The chemical problem at this site was to cover exposed leucines and aromatic rings while accommodating the charged side chains among them. The target was a universal stress protein family protein from Halobacteria. Every structure and outcome here came from computer prediction, with nothing measured at the bench.

Target sequence: MSRTTLLVPIRYPPQEASVETISHAIDVADELDDSHLYILHVNVLHKGEDIDRTELRRTVEERIETPPYASCHVRDAYLLEKAILKEAAEQDADYVVIGQSMRARWRQLLTDHLGVGVDLEVFLEQQLNAELVVS

Starting binder: NEDEEEEVENLVYKIFKKLKKKVKSSKGKITKEDIKEYVKELIEYGKKYFSNRAVLIYFIFGLGELRDYLEDYIDNQ

Structure prediction before any mutation:
Amino acid sequence: MSRTTLLVPIRYPPQEASVETISHAIDVADELDDSHLYILHVNVLHKGEDIDRTELRRTVEERIETPPYASCHVRDAYLLEKAILKEAAEQDADYVVIGQSMRARWRQLLTDHLGVGVDLEVFLEQQLNAELVVS
Amino acid sequence: NEDEEEEVENLVYKIFKKLKKKVKSSKGKITKEDIKEYVKELIEYGKKYFSNRAVLIYFIFGLGELRDYLEDYIDNQ
């Protein structure tokens, strides 16, 4: 009955890493019986980002053919990662799909400033009801 | 708690505005190494200021985004 939701946060404009993350999310979604791919961009307001959903979809579709179960969405926020986790909760996402570079960046920031005793995956598990998928 | 969560958003925004203005007015005198050092010092302040671990992590991520943006801005000046 309920639909599986995969949240896919990406940068704008989409680069090769974003295309790979979306492609991986499509591969995951294709193995599910009934799924929805929620492609998300967060306009980080203090950076002056102000694109809309139509522009996001256009630029994504220039790079990759999206299936009919995919949709593009935009949110405005000051804290990128907080906005991603909030949207995952609001959409009842089952999966959050991120690229290796995003995961690596988060891990390096935590290690550099909090030391090796801080586990990214434990932190994310505590903040999410969704499973983290790394492409 | 929710008070610290709202506070961290406002703080990152204020830091970004101040640093961007300072970099812009410096006419190239502020380097990427200066930005790295400023961000490091701000994170050390956050470690003492924020009691909520999740909020501190959001602060660190936010300052990482800010650092990357300002370094890119410096490269394109």

The binder's first helix lay against target Y78, L79 and K82, its second touched H113, and its third ran across L109, L110, L114 and F123. All replacements below were in the binder.

## Mutant 1

The predicted binding call for E to M at position 5 with Y to K at position 13 was a gain. Both kept their target partners, K82 and Y78 respectively, and binder Y58 added contact with target E81. Neither replacement could be credited alone, and both were carried forward.

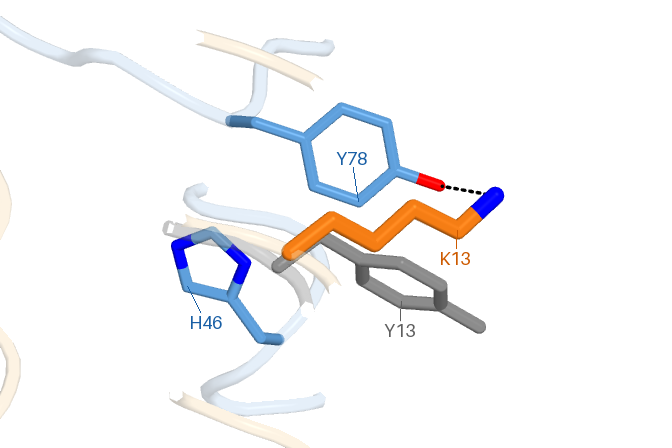
Y to K at position 13 near target H46 and Y78, with the old side chain gray, the new one orange and target residues blue. Throughout, dashed lines are the polar contacts of just the one model drawn; some don't hold up in repeat predictions, and the text doesn't count them.

## Mutant 2

Predicted affinity following A to L at position 54 with E to S at position 65 turned out much lower. Serine traded salt bridges to target R11, K47 and R105 for a hydrogen bond to H46. The leucine settled against target F123, while binder Y58 lost that ring and its hydrogen bond to Q127. Either change could have been responsible.

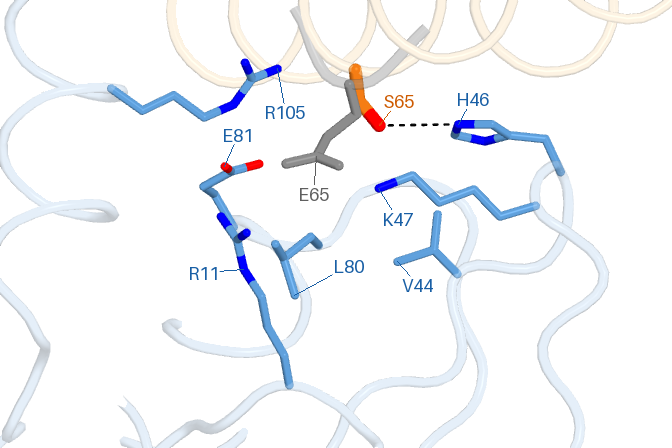
E to S at position 65, with target R11, H46, K47, E81 and R105.

## Mutant 3

Judged against the best design so far, K to M at position 47 gave a looser predicted hold. Methionine still touched target L114 but could not donate lysine's hydrogen bond to the H113 backbone, which probably explained the loss.

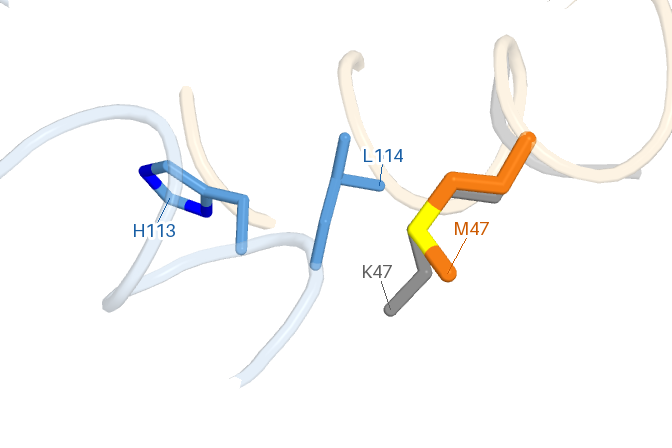
K to M at position 47, with target H113 and L114.

## Mutant 4

The computed call for I to R at position 57 with R to I at position 67 was a large loss, with no reliable binding arrangement. Binder R67 had sat near the like charge of target R105, and I57 against L110 and F123. Putting a charge on that greasy patch was the likelier culprit, though this was not isolated.

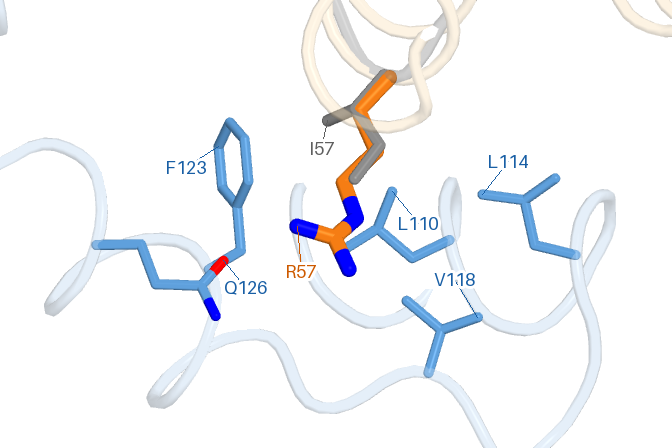
I to R at position 57, overlaid on the earlier pose, with target L110, L114 and F123.

## Mutant 5

Modelled affinity after F to Y at position 16 with L to V at position 66 came out higher. Phenylalanine had rested on target H46, whereas tyrosine lay against L45 and Y78 and hydrogen-bonded to the L45 backbone. Valine also reached L45, where leucine had lacked a steady partner. Binder E9 gained hydrogen bonds to the target backbone at Y78 and L79, suggesting better seating on these loops. Both replacements were kept.

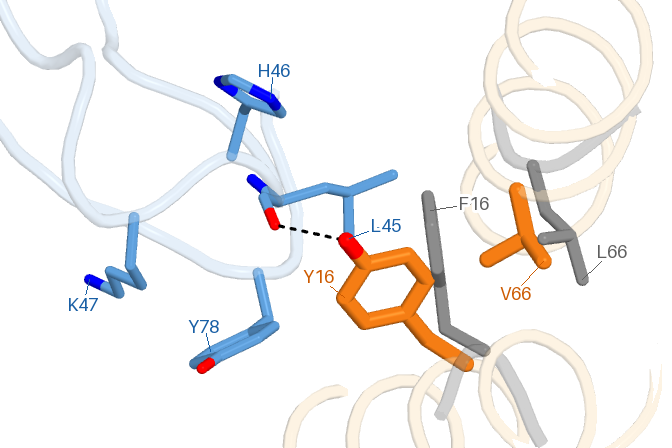
F to Y at position 16 and L to V at position 66, with target L45, H46 and Y78.

## Mutant 6

With E to K at position 9 and Y to R at position 16, the predicted hold was far looser, and no dependable pose emerged. Lysine put a positive charge where glutamate had paired with target K82 and accepted backbone hydrogen bonds. Arginine removed the ring lying against target L45 and Y78. Either could have unseated the helix.

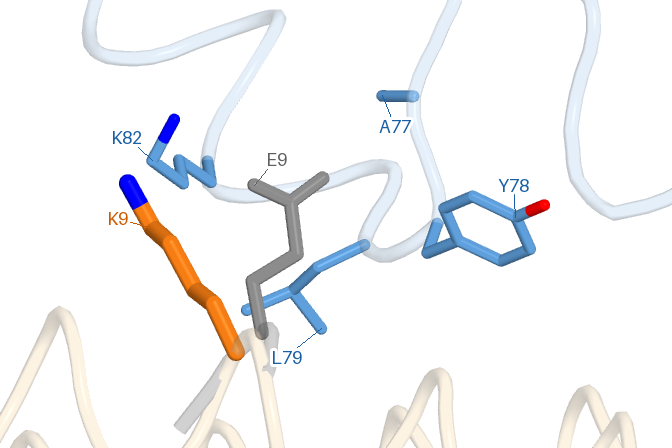
E to K at position 9, overlaid on the earlier pose, with target Y78, L79 and K82.

## Mutant 7

For K to L at position 13 with Y to T at position 69, the predicted call was a heavy loss, and the binder's placement became uncertain. The old side chains had touched target Y78 and H46 respectively. Both new ones had less reach, but their effects could not be separated.

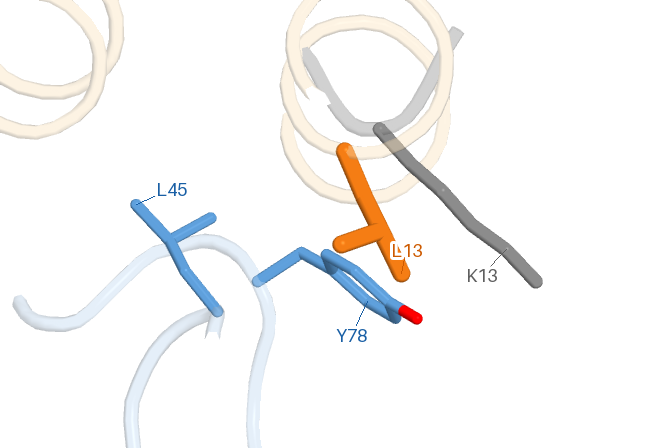
K to L at position 13, overlaid on the earlier pose, with target L45 and Y78.

## Mutant 8

Expected affinity following I to T at position 43 was much lower. Threonine still touched target H113, and binder I57 even gained L114, so the contacts did not explain the drop. A smaller, more polar side chain may have covered the histidine less well.

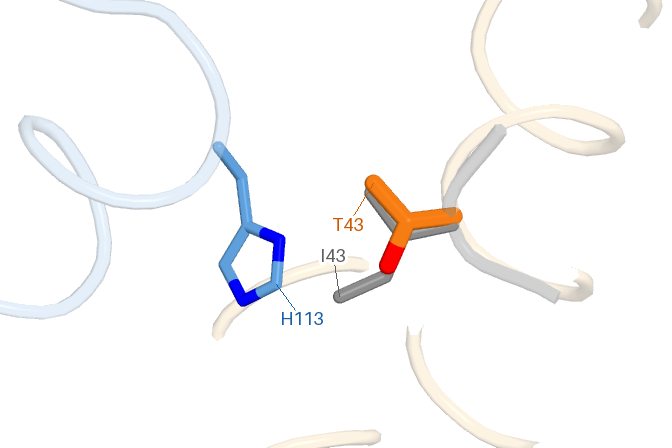
I to T at position 43, with target H113.

## Mutant 9

Against the best design so far, R to E at position 53 with Y to L at position 69 had a looser modelled grip. Position 53 lost its faint touch on target V118, while leucine kept H46 and added target K47. Elsewhere, binder E9 lost a backbone hydrogen bond and Y16 left target Y78, perhaps outweighing the new packing.

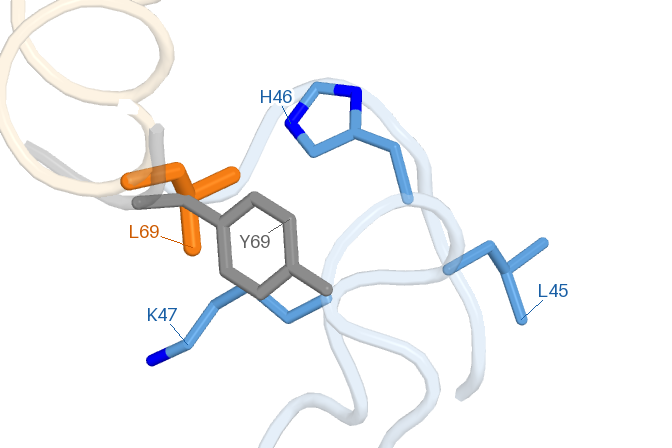
Y to L at position 69, with target L45, H46 and K47.

## Mutant 10

The computed verdict on E to Q at position 9 with G to D at position 64 was a large loss. Glutamine kept only its contact with target L79, giving up the K82 salt bridge and both backbone hydrogen bonds. Aspartate replaced glycine's backbone hydrogen bond to target R105 with a salt bridge, but binder D68 lost its own to that arginine. The new ion pair thus seemed a mere exchange.

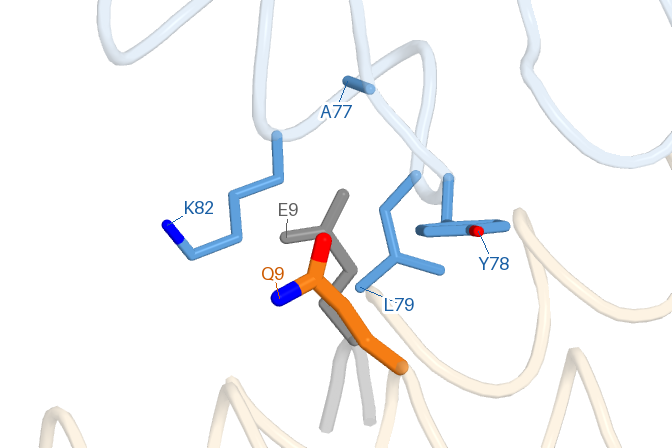
E to Q at position 9, with target Y78, L79 and K82.

## Mutant 11

Predicted affinity after Y to L at position 16 with I to M at position 60 fell sharply, leaving no trustworthy pose. Leucine lacked the hydroxyl that had reached the target's L45 backbone. Flexible methionine may also have fitted target L109, H113 and L114 less snugly than branched isoleucine.

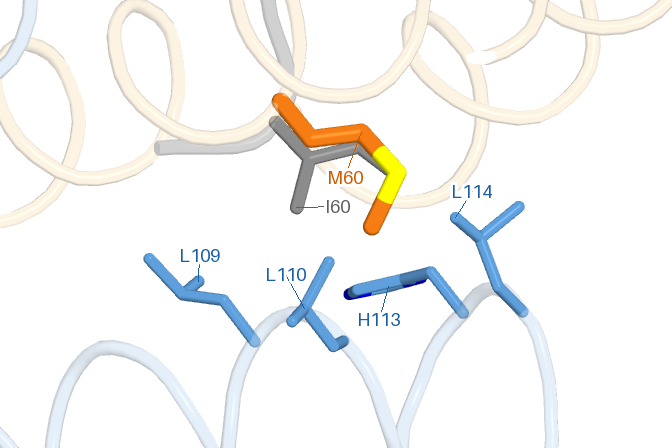
I to M at position 60, with target L109, L110, H113 and L114.

## Mutant 12

The mutant with M to Y at position 5 and F to L at position 61 was predicted to hold more loosely. Position 5 still met target K82, and position 61 still met E81, W106, L109 and L110. Binder Y58 lost packing against target Q127. Leucine may have filled the ring's space incompletely, but the contacts left the cause unclear.

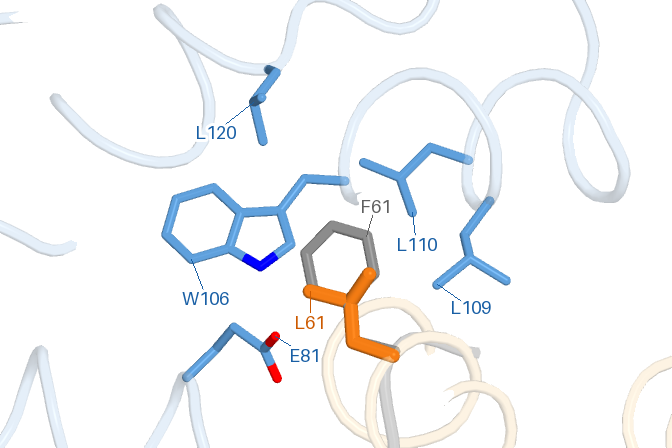
F to L at position 61, with target E81, W106, L109 and L110.

## Mutant 13

The predicted call for E to S at position 65, now alone, was a gain. Salt bridges to target R11 and R105 gave way to glancing contacts with L45 and R105, while binder I57 picked up L114. Those ion pairs may not have repaid the cost of stripping water from glutamate. The serine was carried forward.

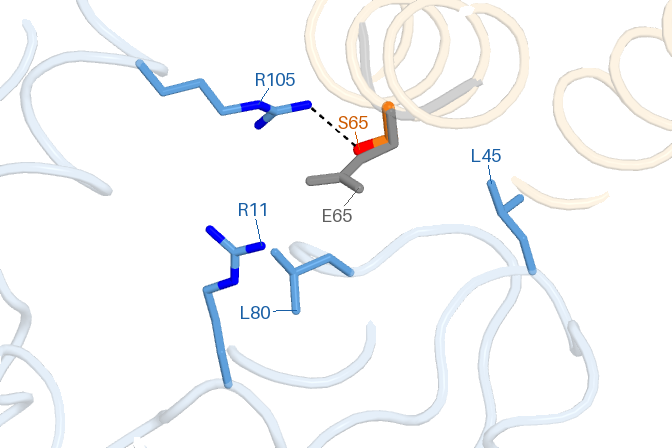
E to S at position 65, with target R11, L45 and R105.

## Mutant 14

Computed affinity following F to Q at position 61 was much lower, with no convincing docked arrangement. Phenylalanine had nestled among target W106, L109, L110 and E81. A polar amide presumably suited this largely hydrophobic pocket poorly, consistent with the milder loss in the mutant carrying leucine here.

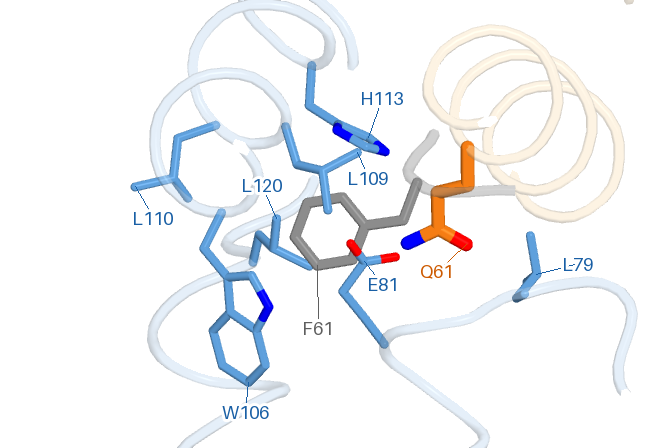
F to Q at position 61, with target E81, W106, L109 and L110.

## Mutant 15

Compared with the best design so far, A to L at position 54 with Y to T at position 69 gave a looser predicted hold. Leucine added target Q127 to alanine's F123 contact, and position 69 shifted from target L45 to H46. Binder Y16 lost its packing on target L45 and Y78, suggesting a less favorable seating.

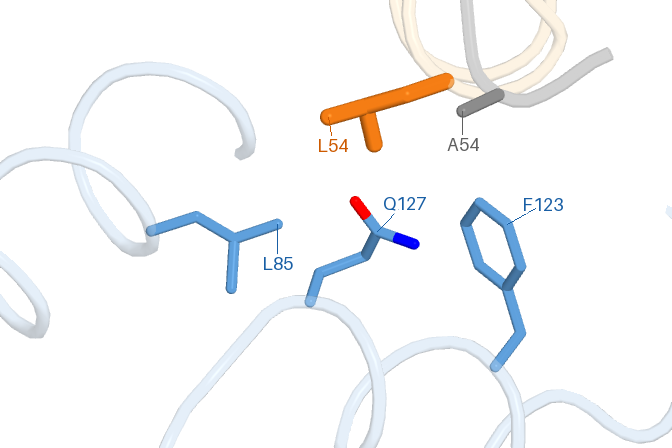
A to L at position 54, with target L85, F123 and Q127.

## Mutant 16

The modelled call for A to L at position 54 alone was a large loss. Leucine met target Q127 instead of F123, and distant binder residues M5, V8 and E9 each lost a contact. The extra bulk probably displaced the binder, which could also explain mutant 2. Why mutant 15 suffered less remained unclear.

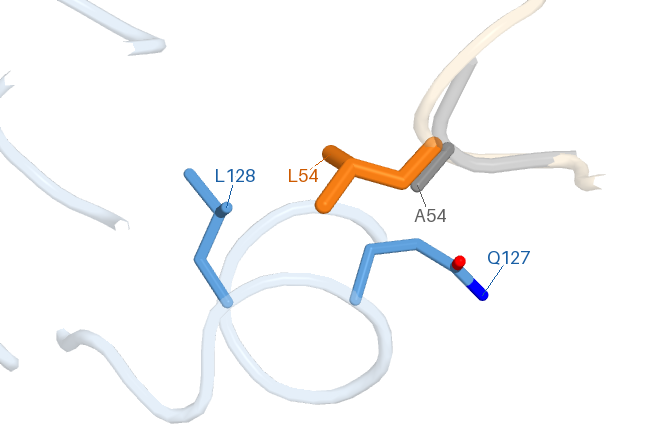
A to L at position 54, with the old binder overlaid on the new pose, beside target Q127 and L128.

## Mutant 17

Predicted affinity after E to D at position 6 with G to A at position 64 turned out much lower. Position 6 only grazed target K82 either way. Alanine pressed on target L109, which glycine had just brushed, while binder E9 lost a backbone hydrogen bond and Y16 left target L45. Crowding at position 64 would fit mutant 10 too, though neither isolated it.

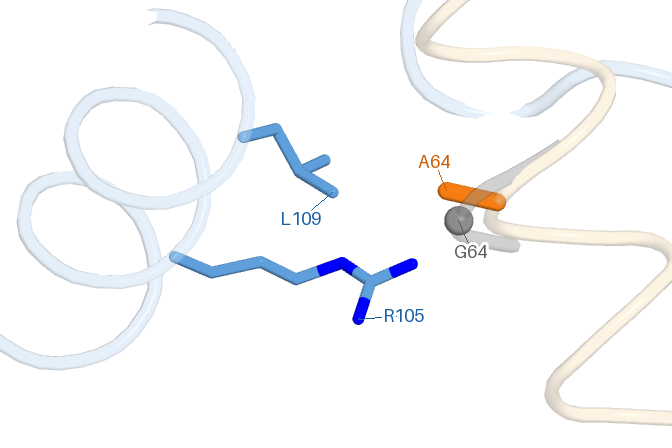
G to A at position 64, with target R105 and L109.

## What the predictions favored

The best design overall was mutant 13, carrying M5, K13, Y16, S65 and V66. Its interface was confidently modelled, and its predicted binding far exceeded the starting design's.

Final binder: NEDEMEEVENLVKKIYKKLKKKVKSSKGKITKEDIKEYVKELIEYGKKYFSNRAVLIYFIFGLGSVRDYLEDYIDNQ

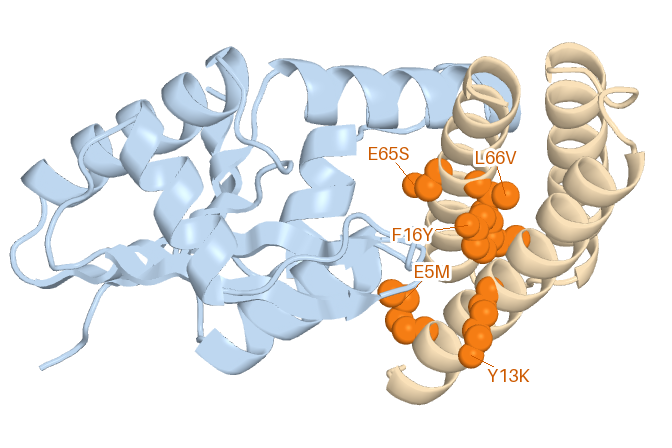
The final complex, with the target pale blue, the binder pale orange and side chains that differ from the start as orange spheres.

The predictions favored a hydrophobic core on the binder's third helix: branched I57 and I60 against the target's leucines, aromatic F61 beside target W106, and Y58 reaching target F123 and Q127. Target H113 was best served by binder I43 for packing and K47 for a backbone hydrogen bond.

Along the target's loops, they favored an acid at binder position 9 for target K82 and the nearby backbone, with Y16, V66 and Y69 around target L45, although this evidence came from paired replacements. Small residues suited binder positions 54 and 65, and probably 64. The things to avoid were polar side chains in the core, bulk where the helix ran close to the target, and assuming that more salt bridges meant tighter predicted binding.